Substitutions in an antibody Fv modelled against a RelE/ParE family toxin

The target was a Sphingomonas toxin of the RelE/ParE family, part of a type II toxin-antitoxin system. The site was a helical stretch broken by a short turn, together with neighbouring strands and loops. All structures and outcomes here came from prediction, and binding was never measured.

Target sequence: MTGVKIRAAARQDISDIWRYTAQTWGVAQADTYVLAIDDAIMRLARRPQSAPRCDWIRTGYRRMKAGAHYVFARVEGDRVVIIRVLHERMNLPEHLDDEDPDPSG

Starting Fv: VH: QVQLQESGPGLVAPSQSLSITCTVSGFSLTSNNVNWVRQPPGKGLEWLGMIQDGGKTHYNSALKSRLSISKDNSKSQVFLKMNSLHTDDTARYYCARMVPPSLAYWGQGTTLTVSS VL: DIVLTQSPASLSASVGETVTITCRASGNILNFLAWYQQKQGKSPQLLVYYADTLEDGVPSRFSGSGSGTQYSLKINSLQPDDFGSYYCQHGKKPPITFGGGTKLEIK

Folding the sequences together gives this model.
């Protein structure tokens, strides 16, 4: 099984999505939405080489849709690194970075 | 299976109040949002409001002074009340379960006619 | 409130043709857009949500597209069962609103 690392920026993205959804639609809907993001992460991890490529956005990146968001990932050796979870309108290259800007200590 | 069914008075005189009940099955009101939508004869869809899983409500801005949405989770019922009816309120009234951001499951609707 | 302007208001087409219906929003709705089909005498049925995701069971000849304030529903190779009314709806936040509708009639 391919391992999964979720970068600090991606964890923050998921937290922000949860808060927005909870404020707008309610906590039960926010929980359901974040589970759909987690499902997309698990599908990516299960078959990382078959995940849709998005080289036109950032070379070497793959993405998986979850609702109105994309999970962006890159394969690093024997694991999948979740880079960001961005709204599909915000998946421009300036929001993606190969280095984790805030790694946990 | 998910089902929603509206029931209401059918015919009401102007200036009176409307009360419509949406009875649901196949899902819980404690974890789902229910919306009300109406459609005047030959016209389009108009969102009226919703009640969230936790009980918070939102209303159509133009109608909110006349609308009230409430629910009884234990009876699986959602209630729409509209005061000060006018003939323009003649429409088919639907309830629908929301899977945000969309209305995935609809009842059959119930027709309200406002006439003297 | 976000206003959705749907066009055309009515459209005539033959079986086998491809048609496109548009929905313009008065503000950015961030792809929180749904499309519904309503056949005469029936309740609306969800076709597309998140602008381009098909509801389960919807034929692949339906497709949604767009972003920001401009969205479209495309129906390839019209079938007799596709005639009826179509509505867009935004779901960015309450209050939600519908477009004015498009009536698709057989030519």
């Amino acid at each position: 099984m391919t391992g999964v690392k979720i970068r600090a920026a991606a964890r923050q993205d998921i937290s922000d999505i949860w808060r927005y959804t909870a404020q707008t639609w309610g906590v039960a809907q926010a929980d359901t939405y974040v589970l759909a993001i987690d499902d997309a992460i698990m599908r990516l991890a299960r078959r990382p080489q078959s995940a849709p490529r998005c080289d036109w956005i950032r070379t070497g990146y793959r993405r998986m849709k979850a609702g109105a968001h994309y999970v962006f990932a890159r394969v690093e050796g024997d694991r999948v690194v979740i880079i960001r979870v961005l709204h599909e309108r915000m998946n421009l290259p300036e929001h993606l970075d190969d280095e984790d800007p805030d790694p946990s200590g | 299976q998910v089902q929603l069914q509206e029931s209401g008075p059918g015919l009401v005189a102007p200036s009176q109040s409307l009360s419509i009940t949406c009875t649901v099955s196949g899902f819980s009101l404690t974890s789902n949002n229910v919306n009300w939508v109406r459609q005047p004869p030959g016209k389009g869809l108009e969102w009226l409001g919703m009640i969230q899983d936790g009980g918070k409500t939102h209303y159509n801005s133009a109608l909110k002074s006349r609308l009230s949405i409430s629910k009884d989770n234990s009876k699986s019922q959602v209630f729409l009340k509209m005061n000060s009816l006018h003939t323009d309120d003649t429409a088919r009234y639907y309830c629908a379960r929301m899977v945000p951001p969309s209305l995935a499951y609809w009842g059959q609707g119930t027709t309200l006619t406002v006439s003297s | 409130d976000i206003v959705l302007t749907q066009s055309p208001a009515s459209l005539s087409a033959s079986v086998g043709e491809t048609v496109t219906i548009t929905c313009r929003a008065s503000g950015n709705i961030l792809n929180f857009l749904a499309w519904y089909q309503q056949k005469q005498g029936k309740s609306p049925q969800l076709l597309v949500y998140y602008a381009d995701t098909l509801e389960d069971g919807v034929p692949s000849r339906f497709s949604g597209s767009g972003s920001g304030t401009q969205y479209s529903l495309k129906i390839n190779s019209l079938q007799p069962d596709d005639f009826g009314s179509y509505y867009c709806q935004h779901g960015k936040k309450p209050p939600i609103t519908f477009g004015g509708g498009t009536k698709l009639e057989i030519k």

Residues are numbered sequentially along each chain, not by an antibody scheme. Fv residues are marked heavy or light, and the others belong to the target.

In the starting model, heavy Met50, Gln52, Met98 and Pro100 and light Pro94 gathered around Trp25, while heavy Asn33 hydrogen-bonded to its backbone. Light Phe32 and Tyr50 lay against the loop holding Gly67 and Ala68, and light Asp52 formed a salt bridge with Lys65. Each mutant was compared with the parent, meaning the best design up to that point.

Light Y50H, P94L and I96T together ranked far worse than the starting design. Light Tyr50 in CDR-L2 had covered Gly67 and Ala68, while in CDR-L3 light Pro94 had rested on Trp25 and light Ile96 had grazed it. The mutant could not be placed reliably on the target. A smaller ring and a less rigid CDR-L3 may both have mattered, but their effects could not be separated.

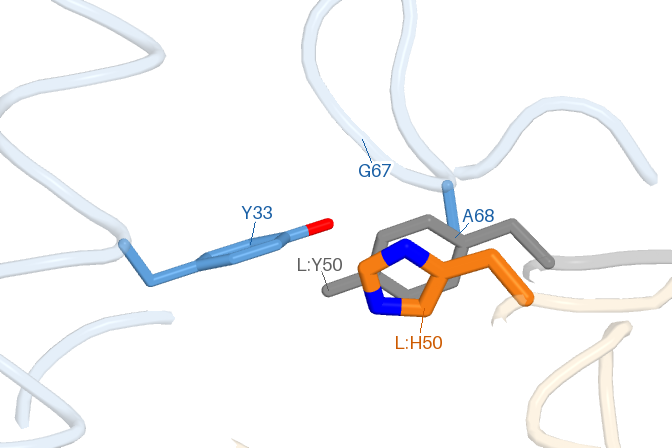
Light Y50H near Tyr33, Gly67 and Ala68, with the old side chain in gray, the new one in orange and target residues in blue. These views use one predicted model apiece and draw its polar contacts as dashes; a bond that most other predictions lack is treated as absent in the text.

Heavy D53I and P100Y, combined with light Y50R, gave a large predicted loss. Heavy Asp53 in CDR-H2 had hydrogen-bonded to the backbone of Ala28, which an isoleucine side chain cannot do. Heavy Pro100 in CDR-H3 had sat against Trp25 and Gln29, and light Tyr50 against the Gly67 loop. With no dependable model of the complex, the new contacts were unknown.

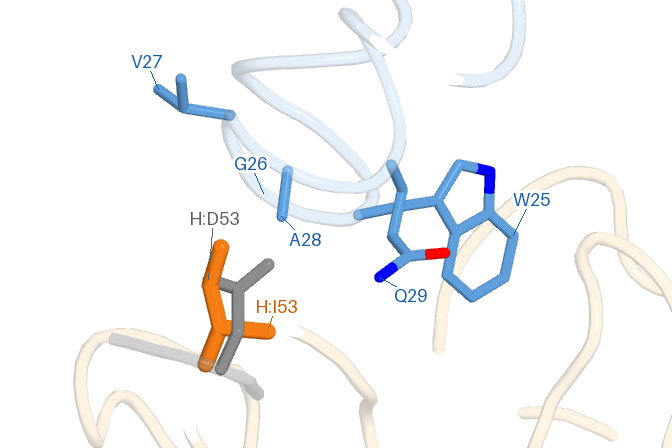
Heavy D53I, overlaid on the parent's pose, beside the target stretch from Trp25 to Gln29.

The light P94M and I96Y mutant underperformed badly in silico. Both positions bordered Trp25, the proline closely and the isoleucine only marginally. Larger side chains might have crowded the tryptophan, or the loop might have needed its proline, but the binding mode was too uncertain to tell.

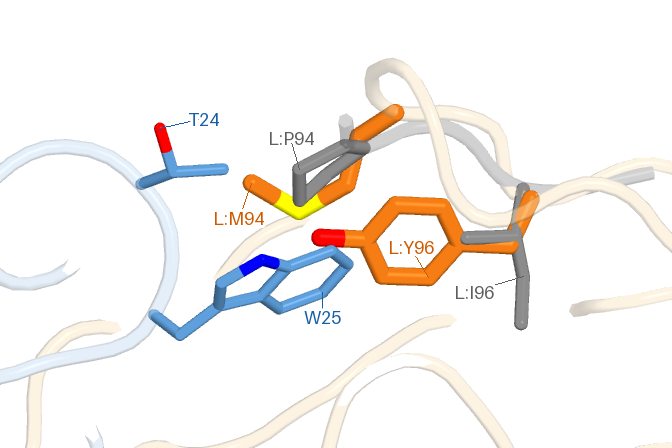
Light P94M and I96Y, superimposed on the parent's pose, near Thr24 and Trp25.

For heavy P100V with light I96E, the predicted effect was negative. The pair removed the proline that met Trp25 and Gln29 and put a carboxylate at a hydrophobic position on the edge of Trp25. Burying that charge could have been costly, though no trustworthy pose emerged to support the idea.

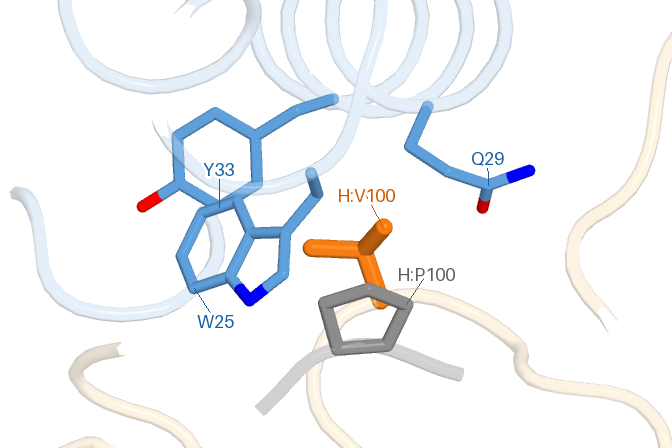
Heavy P100V with Trp25, Gln29 and Tyr33.

Pairing heavy D53I with heavy M98W ranked far worse. The side chain that had bonded to the Ala28 backbone was again removed, and a bulky, rigid indole replaced the flexible methionine lying on Trp25. The complex was poorly defined, and either substitution could have been responsible.

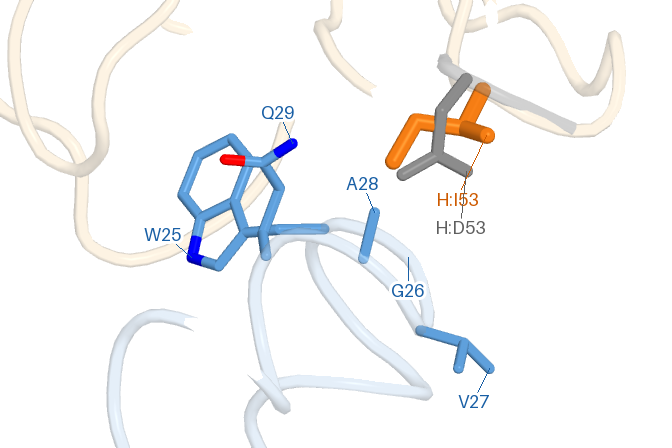
Heavy D53I, placed on the parent's pose, alongside Trp25, Gly26, Val27, Ala28 and Gln29.

Heavy P101F alone produced a large predicted gain. The proline in CDR-H3 had only brushed Trp25, whereas the phenylalanine packed against Thr21, Trp25 and Tyr33. Its ring appeared to fill a hydrophobic, partly aromatic patch that the proline had left uncovered. The neighbours shifted too. Heavy Pro100 moved from Trp25 and Gln29 toward Thr32, heavy Asn33 met Gln29, and the backbone hydrogen bond to Gln29 passed from heavy Ser31 to heavy Met98. This mutant became the parent.

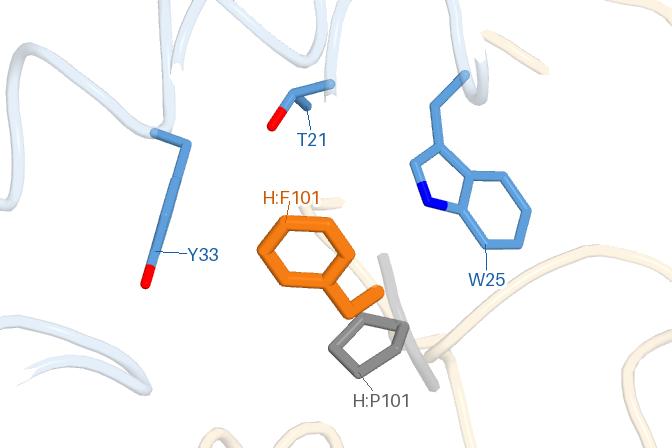
Heavy P101F among Thr21, Trp25 and Tyr33.

A large predicted loss followed from light K93T. This CDR-L3 lysine had made only glancing contact with Tyr20, Thr24 and Trp25, yet without it the Fv had no convincing placement. Such faint contacts did not explain the result.

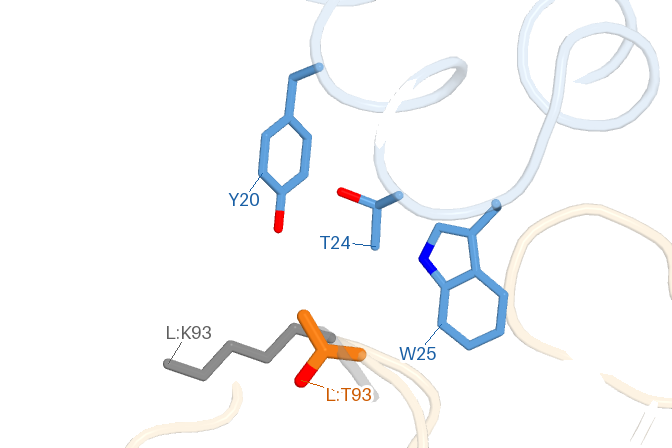
Light K93T near Tyr20, Thr24 and Trp25.

Heavy H58N with heavy P100A outperformed the parent in silico. Heavy His58 in CDR-H2 had skimmed Thr24, and the asparagine made no lasting contact. Heavy Pro100 had by then been lying on Thr32 and Tyr33, while the alanine just reached Gln29. The new contacts arose elsewhere: heavy Gln52 hydrogen-bonded to the backbone of Gly26, heavy Lys56 did so to that of Gln23, and heavy Met98 packed against Gln29. Hydrogen bonds from light Asn31 to Ala68 and from light Lys92 to Tyr20 were lost. The smaller residues may have let the heavy chain settle more closely around the turn, although neither could be credited alone. Both were carried forward.

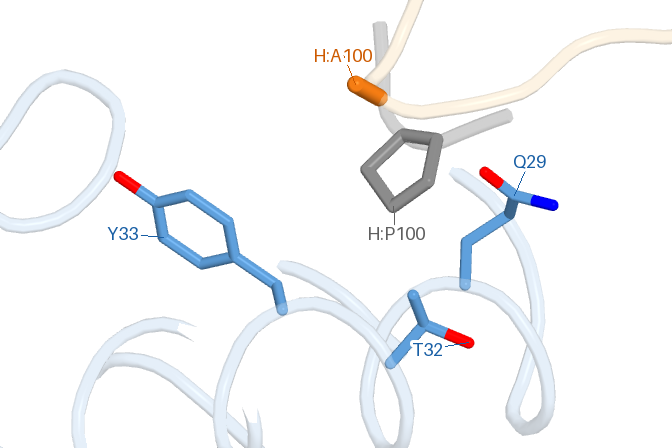
Heavy P100A beside Gln29, Thr32 and Tyr33.

The combination of heavy S31G with light N31G and K92Y ranked far below this new parent. Light Asn31 in CDR-L1 had rested on Ala68. Heavy Ser31 had been at the fringe of Ala28, and light Lys92 at the fringe of Tyr20 and Trp25. Glycines could have loosened both CDR1 loops, but the model gave no firm pose in which to check this.

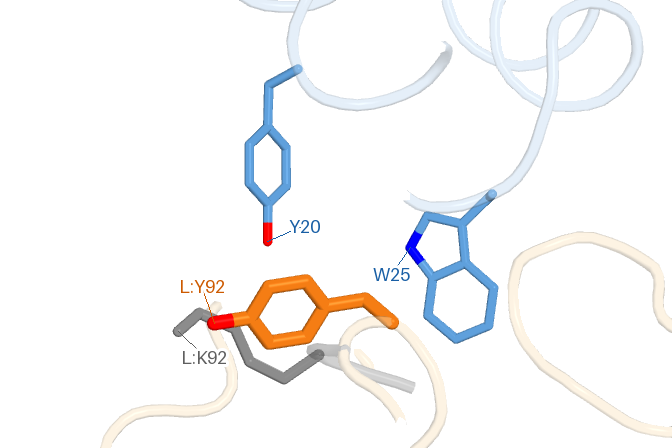
Light K92Y, overlaid on the parent's pose, near Tyr20 and Trp25.

With heavy F101K, the predicted effect was strongly negative. A flexible, charged chain replaced the ring that had spanned Thr21, Trp25 and Tyr33, and the complex no longer resolved confidently. This single substitution supported the inference that the patch favored a nonpolar ring.

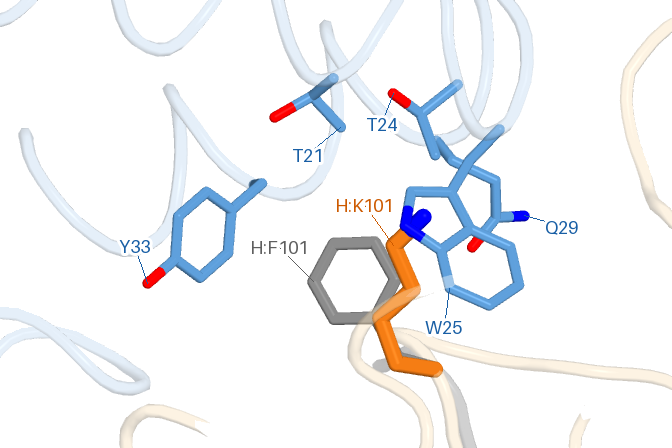
Heavy F101K, set on the parent's pose, with Thr21, Trp25, Tyr33 and nearby target residues.

Light Y50I also ranked far worse. In the parent, the tyrosine packed on Tyr33 and Gly67, and its backbone hydrogen-bonded to Lys65. The isoleucine touched Gly67 and Ala68 but lost both Tyr33 and the hydrogen bond, and light Asp52 stopped packing against Lys65. A short, branched side chain seemed unable to bridge helix and loop as the flat ring had.

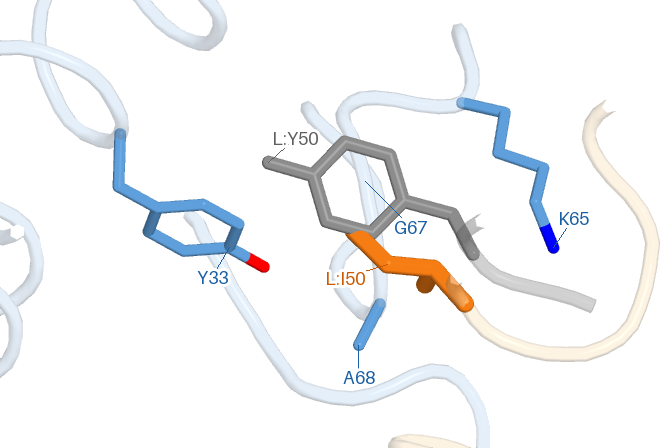
Light Y50I with Tyr33, Lys65, Gly67 and Ala68.

Light L30G, N31F and I96M brought a large predicted loss. The original side chains had lain against His87, Ala68 and Trp25, respectively, so separate parts of the interface were disturbed at once. No reliable arrangement was found, and the loss could not be traced to one position.

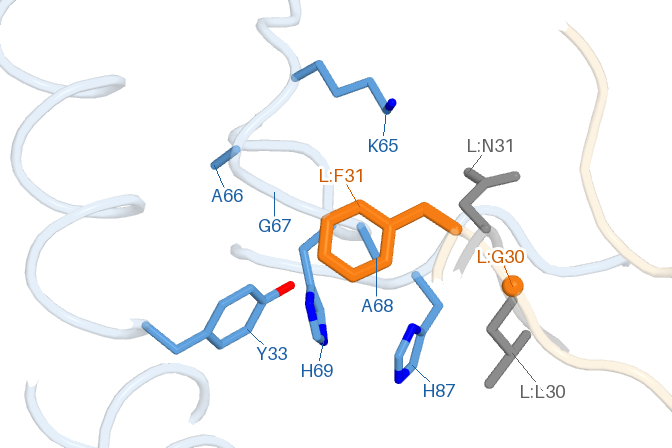
Light N31F and L30G, superimposed on the parent's pose, near Tyr33, His87 and the stretch from Lys65 to His69.

Heavy A100E together with light L30E and K93T ranked better. Where the alanine had hardly met Gln29, heavy Glu100 hydrogen-bonded to it through its own backbone and packed against Thr32. Light Glu30 kept the leucine's contact with His87, and light Tyr50 added one with Ala68. Light Thr93 stayed as peripheral to Tyr20, Thr24 and Trp25 as the lysine had been. Neither glutamate formed a salt bridge, so fit seemed a likelier explanation than charge pairing, though no substitution was isolated. Light K93T had fared very poorly alone in an earlier parent, so its effect apparently depended on context. All three passed into the new parent.

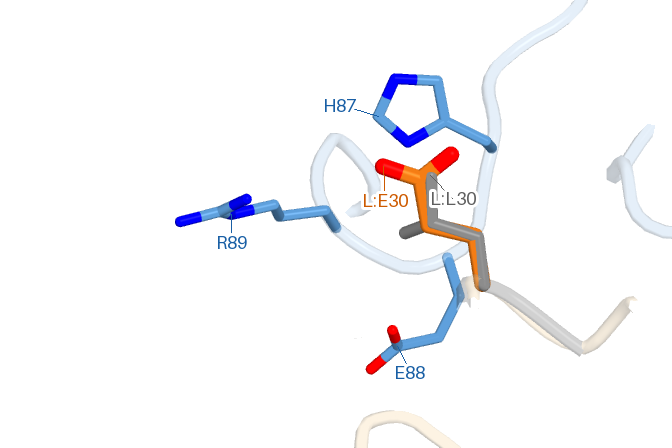
Light L30E beside His87, Glu88 and Arg89.

Heavy N32T with light N31W and F32L left the ranking essentially unchanged. Light Trp31 spread from the asparagine's contact at Ala68 onto Lys65, His69, Tyr70 and Glu88. Light Leu32, however, kept Ala68 while losing the phenylalanine's contact with Tyr33, and light Tyr50 slipped off Ala68. Heavy Thr32 in CDR-H1 remained marginal, near Ala28 and now Gln29. Gains and losses may have cancelled, and the parent was retained.

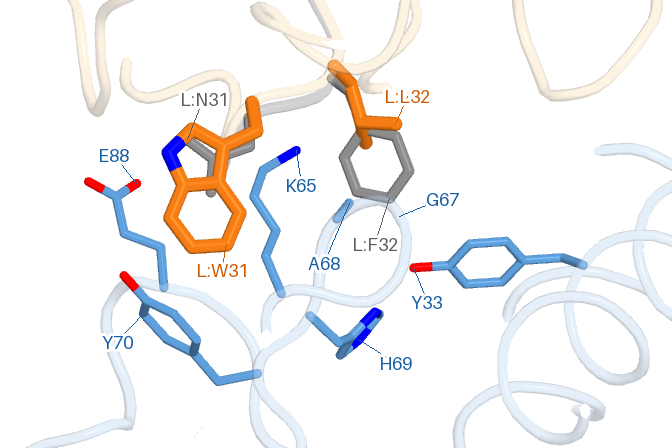
Light N31W and F32L with Tyr33, Glu88 and the target segment from Lys65 to Tyr70.

The light F32D and Y50K mutant underperformed by a wide margin in silico. Both aromatic rings had packed on Tyr33 and Ala68, with the tyrosine also covering Gly67. Charged side chains were probably a poor match for this largely nonpolar surface, although the mutant's position on the target was unresolved.

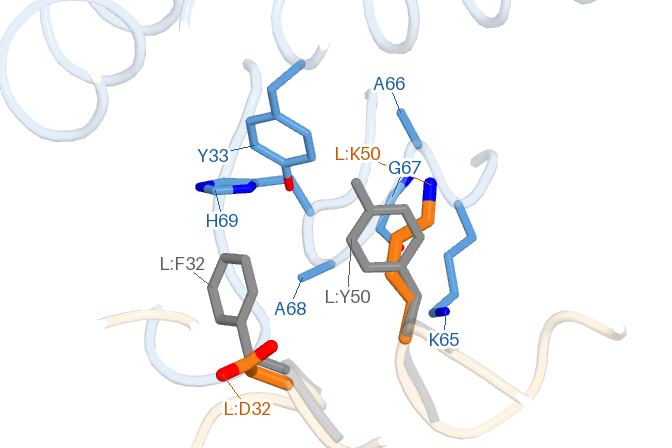
Light Y50K and F32D, overlaid on the parent's pose, near Tyr33 and the stretch from Lys65 to His69.

Heavy N32Y and F101L with light Y50H had a strongly negative predicted effect. Heavy Leu101 kept Trp25 and gained packing and a backbone hydrogen bond with Gln29, but it no longer reached Thr21 or Tyr33. Light His50 preserved the tyrosine's contacts except for Ala68, and heavy Tyr32 only grazed Ala28, as the asparagine had. Heavy Glu100 left Thr32 and light Asp52 lost its packing on Lys65, while light Lys92 regained its bond to Tyr20. Incomplete filling of the aromatic patch was a plausible cause, but it was not tested separately.

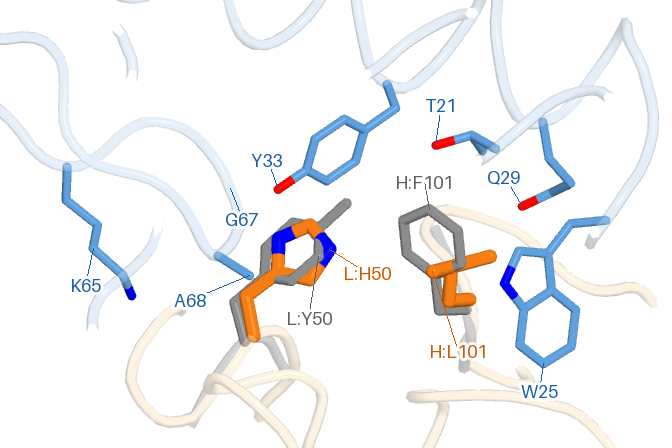
Light Y50H and heavy F101L with Thr21, Trp25, Gln29, Tyr33, Lys65, Gly67 and Ala68.

Heavy N33W plus heavy F101W ranked far worse. The first substitution removed the asparagine that hydrogen-bonded to the Trp25 backbone, and the second enlarged the ring between Thr21, Trp25 and Tyr33. Two indoles may have overfilled the space around Trp25, but there was no credible pose to confirm it.

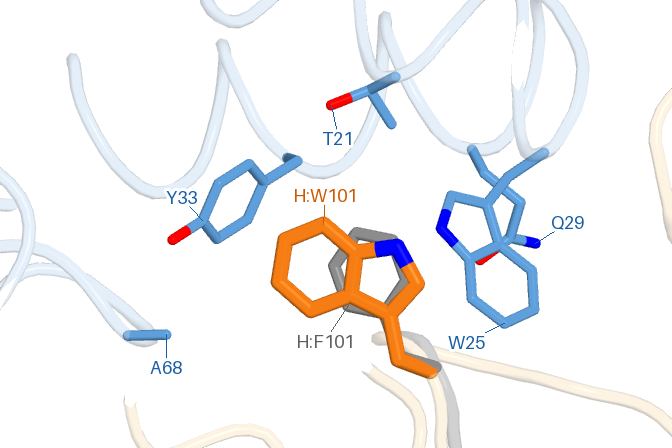
Heavy F101W, placed on the parent's pose, near Thr21, Trp25, Gln29, Tyr33 and Ala68.

The best design overall carried heavy H58N, P100E and P101F and light L30E and K93T. It ranked far better than the start, and its interface was predicted with confidence.

Final Fv: VH: QVQLQESGPGLVAPSQSLSITCTVSGFSLTSNNVNWVRQPPGKGLEWLGMIQDGGKTNYNSALKSRLSISKDNSKSQVFLKMNSLHTDDTARYYCARMVEFSLAYWGQGTTLTVSS VL: DIVLTQSPASLSASVGETVTITCRASGNIENFLAWYQQKQGKSPQLLVYYADTLEDGVPSRFSGSGSGTQYSLKINSLQPDDFGSYYCQHGKTPPITFGGGTKLEIK

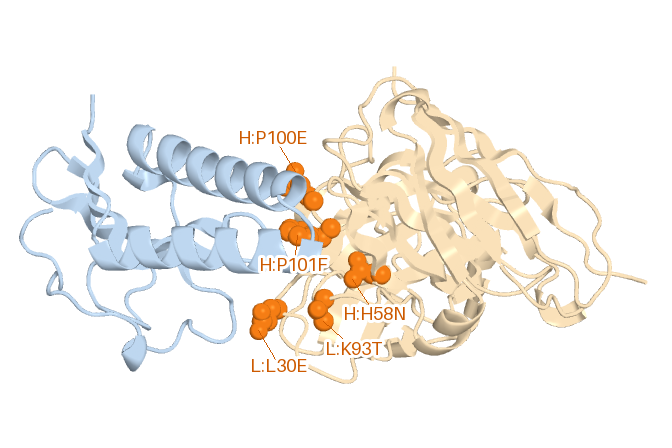
The final complex, with the target in pale blue, the Fv in pale orange and side chains that differ from the start as orange spheres.

The predictions favored a binder that enclosed Trp25 and covered neighbouring Tyr33. The clearest preference was for phenylalanine at heavy 101, reaching both of these and Thr21. Heavy Met50 and Met98 and light Pro94 and Ile96 completed the nonpolar surround of Trp25. Polar side chains at heavy Asn33, Gln52, Asp53 and Lys56 bonded to exposed target backbone between Gln23 and Ala28, although none was tested alone. On the light chain, the models favored tyrosine at 50 across Tyr33, Gly67 and Ala68, with light Phe32 beside it and light Asp52 paired with Lys65.

Glutamate was accommodated at heavy 100 and light 30, but the predictions argued against charge at the aromatic contacts, a smaller side chain at light 50 and extra bulk at several positions around Trp25 at once. Broader contact at the edge of the site brought no predicted gain when it came with a lost contact to Tyr33.